Student: The target is the UPF0235 protein C15orf40 homolog from Rhabditida: MKSSKKGAKAGGTKEAPPPAKALSAISINDKGQVVLRIHAKPGAKKSVVTDIGAEEIGVAIAAPPRDGAANEELVSAMMEFLGLRKAEIDFDKGAKSRSKVLLVSTSRFSKEDIEAKLHQCVADK

The starting design is a nanobody: EVQLVESGGGLVQAGGSLRLSCAASGFTSNPAAMYWYRQAPGKQRVVVASIAEDDYTFYSNSVKGRFTISRDNAKNTVYLQMNSLKPEDTAVYYCARIELTDRGVDVHWGQGTQVTVSS

Predicted structure:
Amino acid sequence: MKSSKKGAKAGGTKEAPPPAKALSAISINDKGQVVLRIHAKPGAKKSVVTDIGAEEIGVAIAAPPRDGAANEELVSAMMEFLGLRKAEIDFDKGAKSRSKVLLVSTSRFSKEDIEAKLHQCVADK
Amino acid sequence: EVQLVESGGGLVQAGGSLRLSCAASGFTSNPAAMYWYRQAPGKQRVVVASIAEDDYTFYSNSVKGRFTISRDNAKNTVYLQMNSLKPEDTAVYYCARIELTDRGVDVHWGQGTQVTVSS
């Protein structure tokens, strides 16, 4: 289902200059959803956040490297890490790629709250 | 072999400043994600700031604008500059390093350094 259209910034721009915002690990899209860009590492014994850089969130995933199992475990682990309900997080892109995108739709937490939660869960284990 | 040693804590008046250091030795990867956490008596250890392998920085809302994390890779040392200190900043401050292994993730903690902010 397509979200409501929002006015795009610099709508006439065809070549993006430095795309730092387009590549941010944690950003907000036109629908107001928080976008999480994941570098996935399946086959781990435990699902953990490993690094949170400018462009990607590193996540070790406790699932075999089959796309379905790893994708399901990633969503489940991120729900737990962020304290989200099932309806608040969706798998968007990268079902067959190590570079995956999740969308968070919640009114309970800001982008800043979500970033802090990711950093806090690293300390918890 | 692996060791993180914090220093620079102490007693300071509200509004004052302190600079914490965390010297790392014995680690095989460099640079790595480094964190500052703090723990007040009887409370859970909570994130304060981090610096990622690519130098991206994060600050919790409670310290943003007042604290600055930085590092000197030549010295394997991470710093936390703490300005405009408040009594609520009183805690033991720990640095931590996240290390990926074949078996998962190891989190290495320093011993902690006490920061006490009096009014």

How does it sit on the target?

Tutor: All the structures and outcomes here are computed predictions of the interface, not measurements. Residues are numbered sequentially along each chain, not by an antibody scheme.

The binder covers a helix and a neighbouring strand. On the helix, target His119 takes hydrogen bonds from binder Tyr35 and Ser50, with Val47 and Phe58 packed around it. The binder's framework adds hydrogen bonds through Tyr37 and the backbones of Arg45 and Val47. CDR3 lays Ile98, Leu100 and Val105 over the strand, at target Val48 and Thr50. In CDR2, Asp54 and Tyr56 meet the target's loop at Gly53 and Ala54, while Glu53 lies near target Asp51.

Student: What happens with Tyr35→Leu and Leu100→His together?

Tutor: Computed binding goes down sharply. In the parent, the best design so far, Tyr35 hydrogen-bonds to target His119 and rests against Val122, while Leu100 covers target Thr50. The variant has no reliable pose, so its contacts are unknown, and neither mutation can be blamed alone.

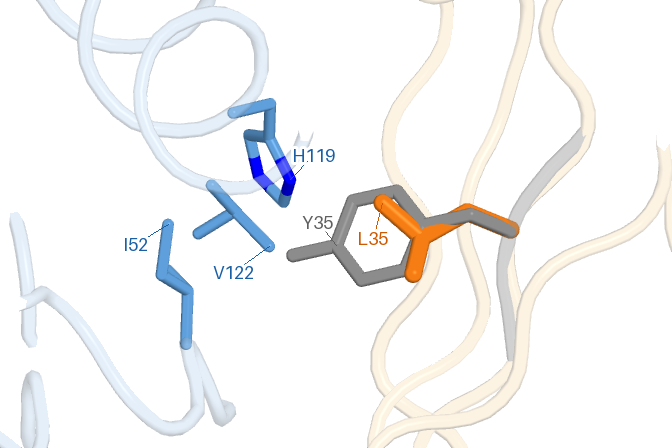
Tyr35→Leu laid onto the parent's pose near target Ile52, His119 and Val122, with the old side chain gray, the new one orange and target residues blue. These views use one predicted model apiece and draw its polar contacts as dashes; the text goes by what most predictions agree on, which may be fewer bonds.

Student: And Val105→Thr, in CDR3?

Tutor: Computed binding stays about level, so the parent stands. Valine lies against target Val48, and threonine keeps that contact while also reaching Thr50. Their similar branched shapes probably make them interchangeable here.

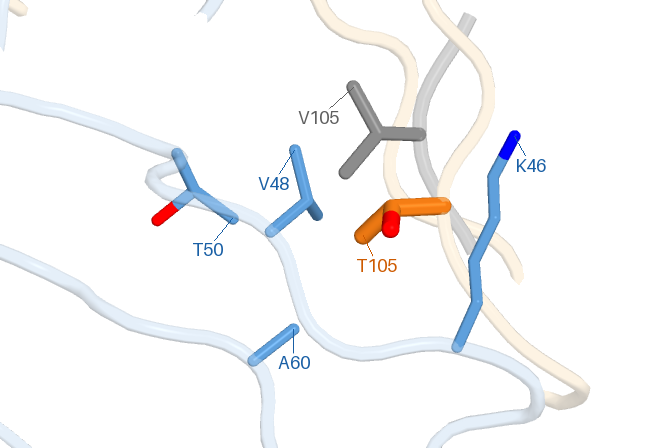
Val105→Thr beside target Lys46, Val48, Thr50 and Ala60.

Student: What about Asp54→Asn, in CDR2?

Tutor: This design is less likely to bind, by the model, and is dropped. Aspartate hydrogen-bonds to the backbone of target Ala54, whereas asparagine only grazes that residue. The charged carboxylate may be the better acceptor there.

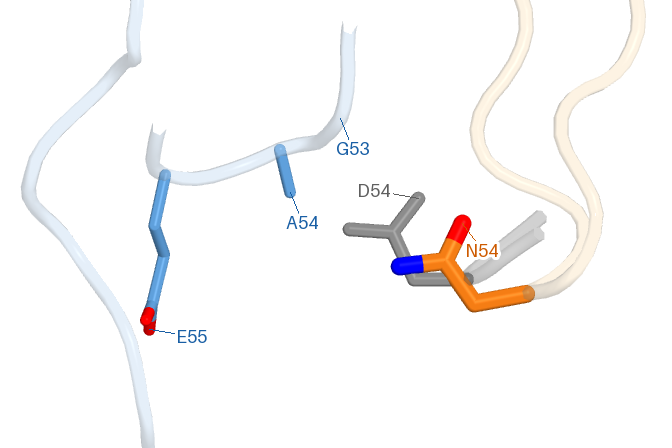
Asp54→Asn beside target Gly53, Ala54 and Glu55.

Student: How do Asp102→Glu and Arg103→Gly fare in CDR3?

Tutor: Computed binding goes up, and this becomes the parent. Neither acid at position 102 has a steady contact. Arg103 only brushes target Lys45, but Gly103 forms a backbone-to-backbone hydrogen bond with it. Added flexibility, or removing a positive charge near lysine, could help, though neither mutation is isolated.

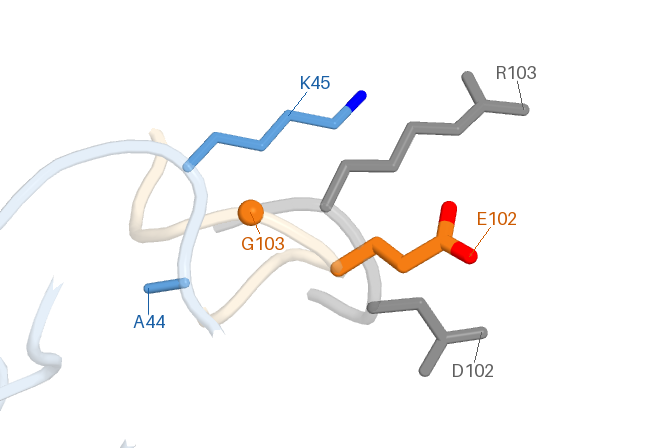
Asp102→Glu and Arg103→Gly with target Ala44 and Lys45.

Student: From there, what does Gly103→Glu do?

Tutor: It leaves computed binding much the same, and glycine stays. Glutamate gives up the backbone hydrogen bond for packing and a salt bridge with target Lys45, apparently an even trade.

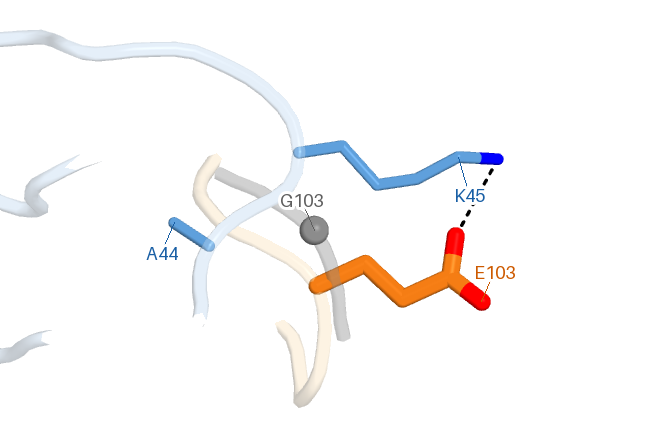
Gly103→Glu beside target Ala44 and Lys45.

Student: And Ile98→Val, earlier in that loop?

Tutor: By the model, it is about as likely to bind. Both side chains rest on target Val122, so isoleucine's extra carbon seems to add little. The parent keeps Ile98.

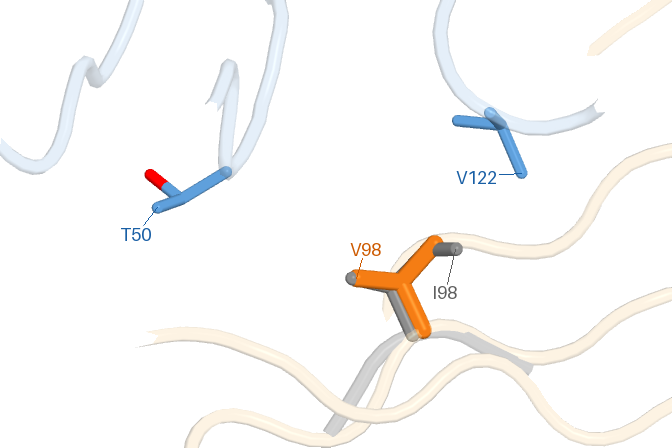
Ile98→Val near target Thr50 and Val122.

Student: What about Ala33→Thr, in CDR1?

Tutor: The model makes this design more likely to bind, and it is carried forward. Both residues barely reach target Asp51, so direct contact doesn't explain the gain. Binder Glu53 no longer sits close to the like charge of Asp51, which may contribute, although that also happens in the less favorable Asp54→Asn design.

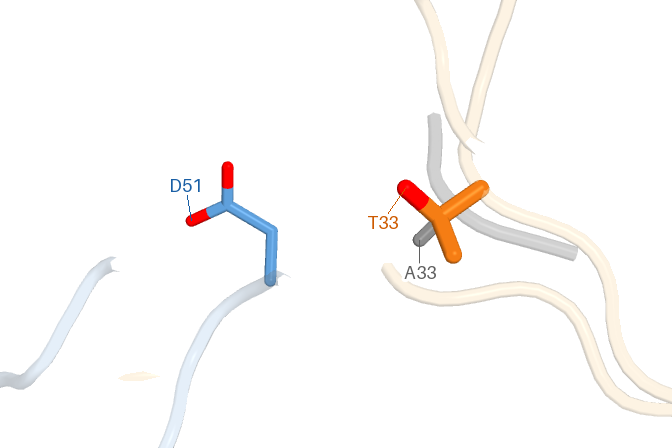
Ala33→Thr near target Asp51.

Student: What comes of Ser50→Thr with Ala52→Thr, in CDR2?

Tutor: A large fall in computed binding, so both are discarded. In this parent, Ser50 lightly touches target His119, and Ala52 skims target Ile52 and Gly53. The variant cannot be placed with confidence. Two branched side chains might crowd the site, but there are no contacts to confirm it.

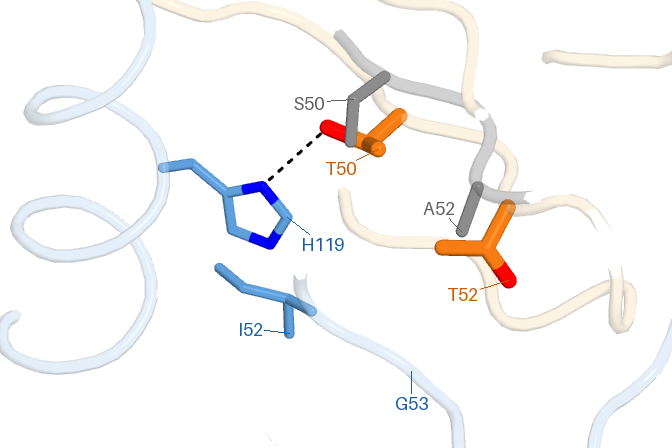
Ser50→Thr and Ala52→Thr with target Ile52, Gly53 and His119.

Student: And Tyr56→Thr, in the same loop?

Tutor: Computed binding hardly moves, and tyrosine remains. Both cover target Gly53 and Ala54. Threonine replaces tyrosine's hydrogen bond to target Glu115 with one to the Ala54 backbone, suggesting that the ring is dispensable.

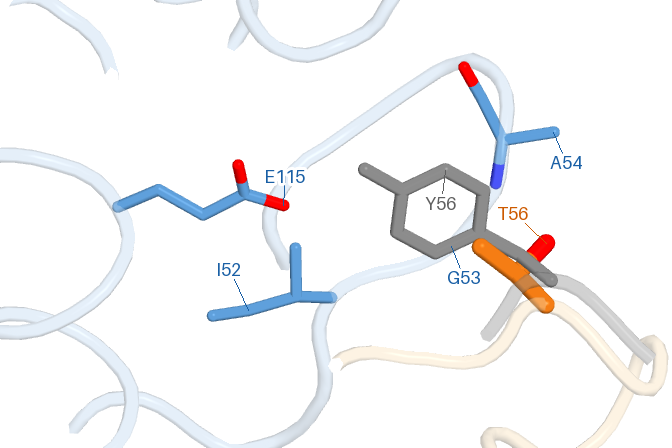
Tyr56→Thr among target Ile52, Gly53, Ala54 and Glu115.

Student: How about Tyr56→Met with Leu100→Tyr?

Tutor: That design is far less likely to bind, by the model, and the parent is unchanged. Met56 still covers target Gly53 and Ala54 but loses the Glu115 hydrogen bond with no replacement. Tyr100 keeps leucine's contact with target Thr50 and adds Lys41. The lost bond, the extra bulk at position 100, or both could be responsible.

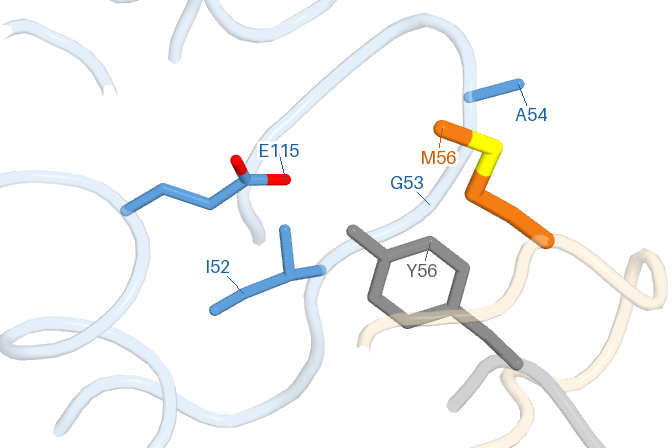
Tyr56→Met among target Ile52, Gly53, Ala54 and Glu115.

Student: What do Thr33→Ser and Phe58→Trp do?

Tutor: They raise computed binding and give a new parent. Ser33 hydrogen-bonds to target Asp51, which threonine hardly reaches. In CDR2, Trp58 lies on target Glu115, Ala116 and His119 as phenylalanine does, perhaps covering the helix more fully. Binder Tyr37 and Val47 gain contacts with target Gln120, and the backbone of binder Glu53 bonds to Asp51, while binder Tyr35 and Tyr56 lose their hydrogen bonds. The credit belongs to the pair.

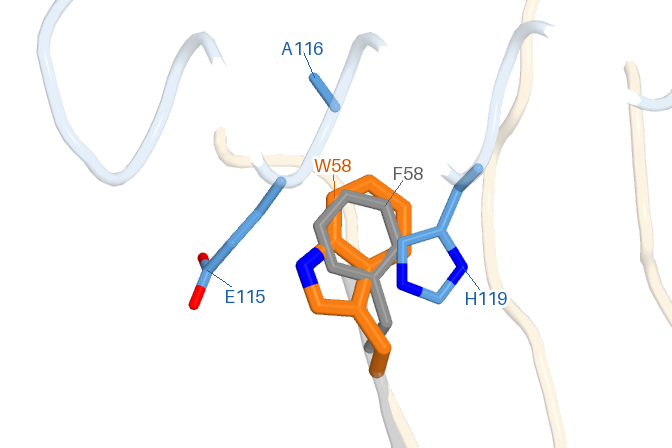
Phe58→Trp beside target Glu115, Ala116 and His119.

Student: And Leu100→Phe on its own?

Tutor: Computed binding goes down, so leucine stays. Both sit against target Thr50, and the contacts alone don't explain the loss. A flat, rigid ring may fit this part of the strand less well.

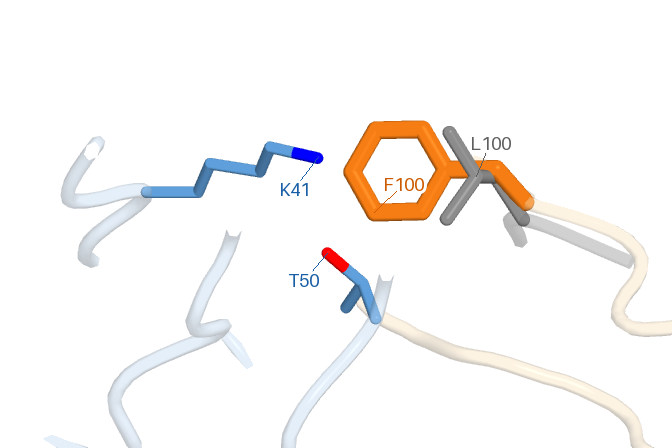
Leu100→Phe near target Lys41 and Thr50.

Student: What about Glu53→Leu, in CDR2?

Tutor: This design is more likely to bind, by the model, and takes over as parent. Glutamate packs against target Asp51 and bonds to it through the backbone, but also brings two negative charges together. Leucine keeps both contacts without the charge, which probably explains the gain. Binder Tyr35 regains its bond to target His119, and binder Ile98 and Val107 reach target Ala123, although the binder's Ser33 and Gly103 lose their hydrogen bonds.

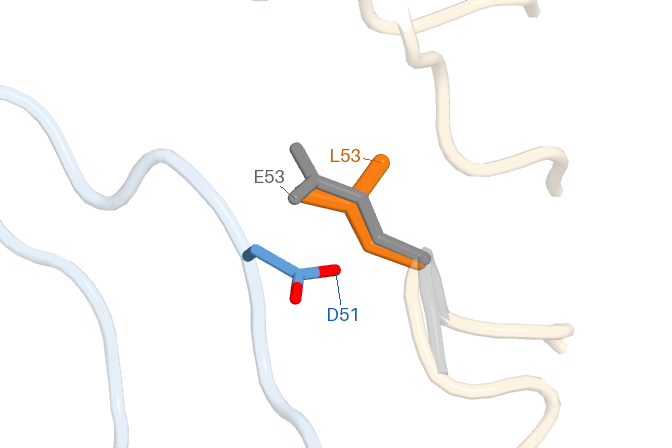
Glu53→Leu beside target Asp51.

Student: How does Ser33→Gly with Tyr35→Phe compare?

Tutor: It lowers computed binding and is set aside. Phe35 still lies against target His119 and Val122, but lacks the hydroxyl that bonds to the histidine. Ser33 brushes target Thr50 and Asp51, and glycine only Asp51. Binder Ile98 and Val107 also leave target Ala123. The missing hydroxyl is a plausible cause, though it isn't tested alone.

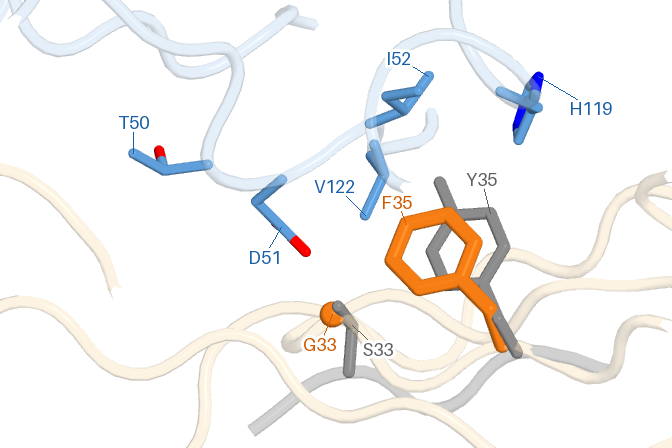
Ser33→Gly and Tyr35→Phe with target Thr50, Asp51, Ile52, His119 and Val122.

Student: And Ser33→Arg?

Tutor: Computed binding drops steeply, and serine is retained. Where serine makes glancing contact, arginine presses on target Thr50 and Asp51 and hydrogen-bonds to the Thr50 backbone, while binder Ile98 loses target Ala123. Despite its added contacts, the long side chain may disturb how the binder settles.

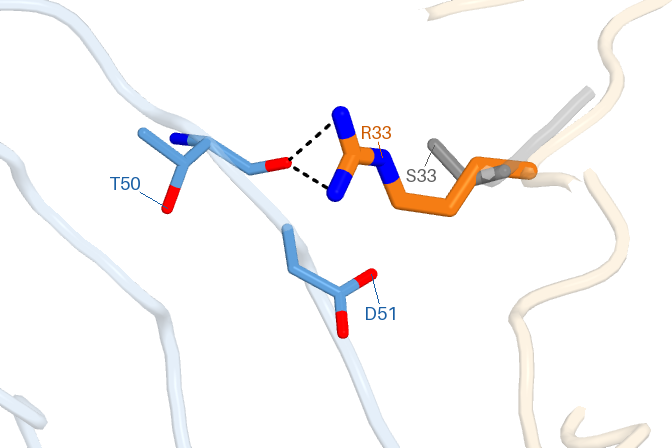
Ser33→Arg beside target Thr50 and Asp51.

Student: What about Trp58→His with Leu100→Thr?

Tutor: The model finds this design less likely to bind, so neither is kept. His58 gains a hydrogen bond to target Glu115 and still meets His119, but loses tryptophan's contact with Ala116. Thr100 only skims target Lys41 and Thr50, where leucine rests on Thr50. Reduced packing at either position could account for it.

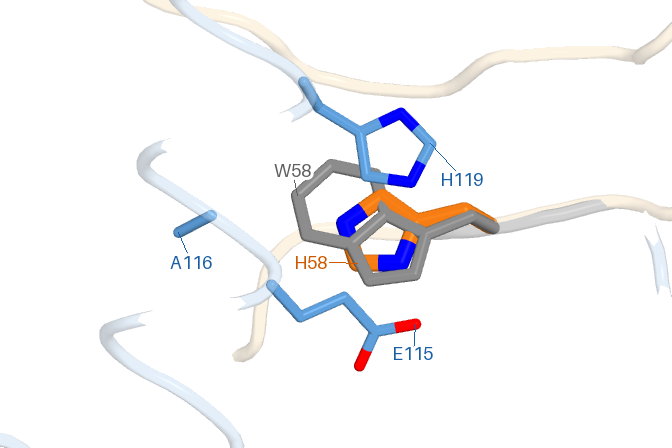
Trp58→His beside target Glu115, Ala116 and His119.

Student: Which design ranks highest overall?

Tutor: The one that differs from the start by Ala33→Ser, Glu53→Leu, Phe58→Trp, Asp102→Glu and Arg103→Gly. By the model, it is far more likely to bind than the start, and its interface is confidently predicted. Its sequence is: EVQLVESGGGLVQAGGSLRLSCAASGFTSNPASMYWYRQAPGKQRVVVASIALDDYTWYSNSVKGRFTISRDNAKNTVYLQMNSLKPEDTAVYYCARIELTEGGVDVHWGQGTQVTVSS

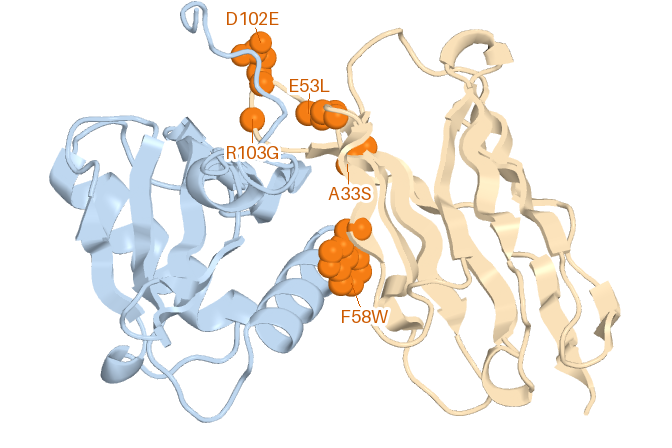
The whole final complex, with the target pale blue, the binder pale orange and side chains that differ from the start as orange spheres.

Student: So what does this target want from a binder?

Tutor: The predictions favor aromatic packing and hydrogen bonds around target His119, from binder Tyr35, Ser50 and Trp58. Framework Tyr37, Arg45, Val47 and Trp109, with CDR3's Ile98 and Val107, extend that surface over target Gln120, Val122 and Ala123. Along the strand and loop, they favor binder Leu100 on target Thr50, an uncharged Leu53 beside target Asp51, and Asp54 bonded to the backbone of target Ala54. Binder position 33 suits a small hydroxyl side chain, and 103 takes glycine or glutamate near target Lys45. There is some freedom at 56, 98 and 105.

On the binder, they argue against an acid at 53, arginine at 33, asparagine at 54 and an aromatic ring at 100. Less certainly, since the evidence comes from paired mutations, they also favor keeping the Tyr35 hydroxyl and leaving positions 50 and 52 small.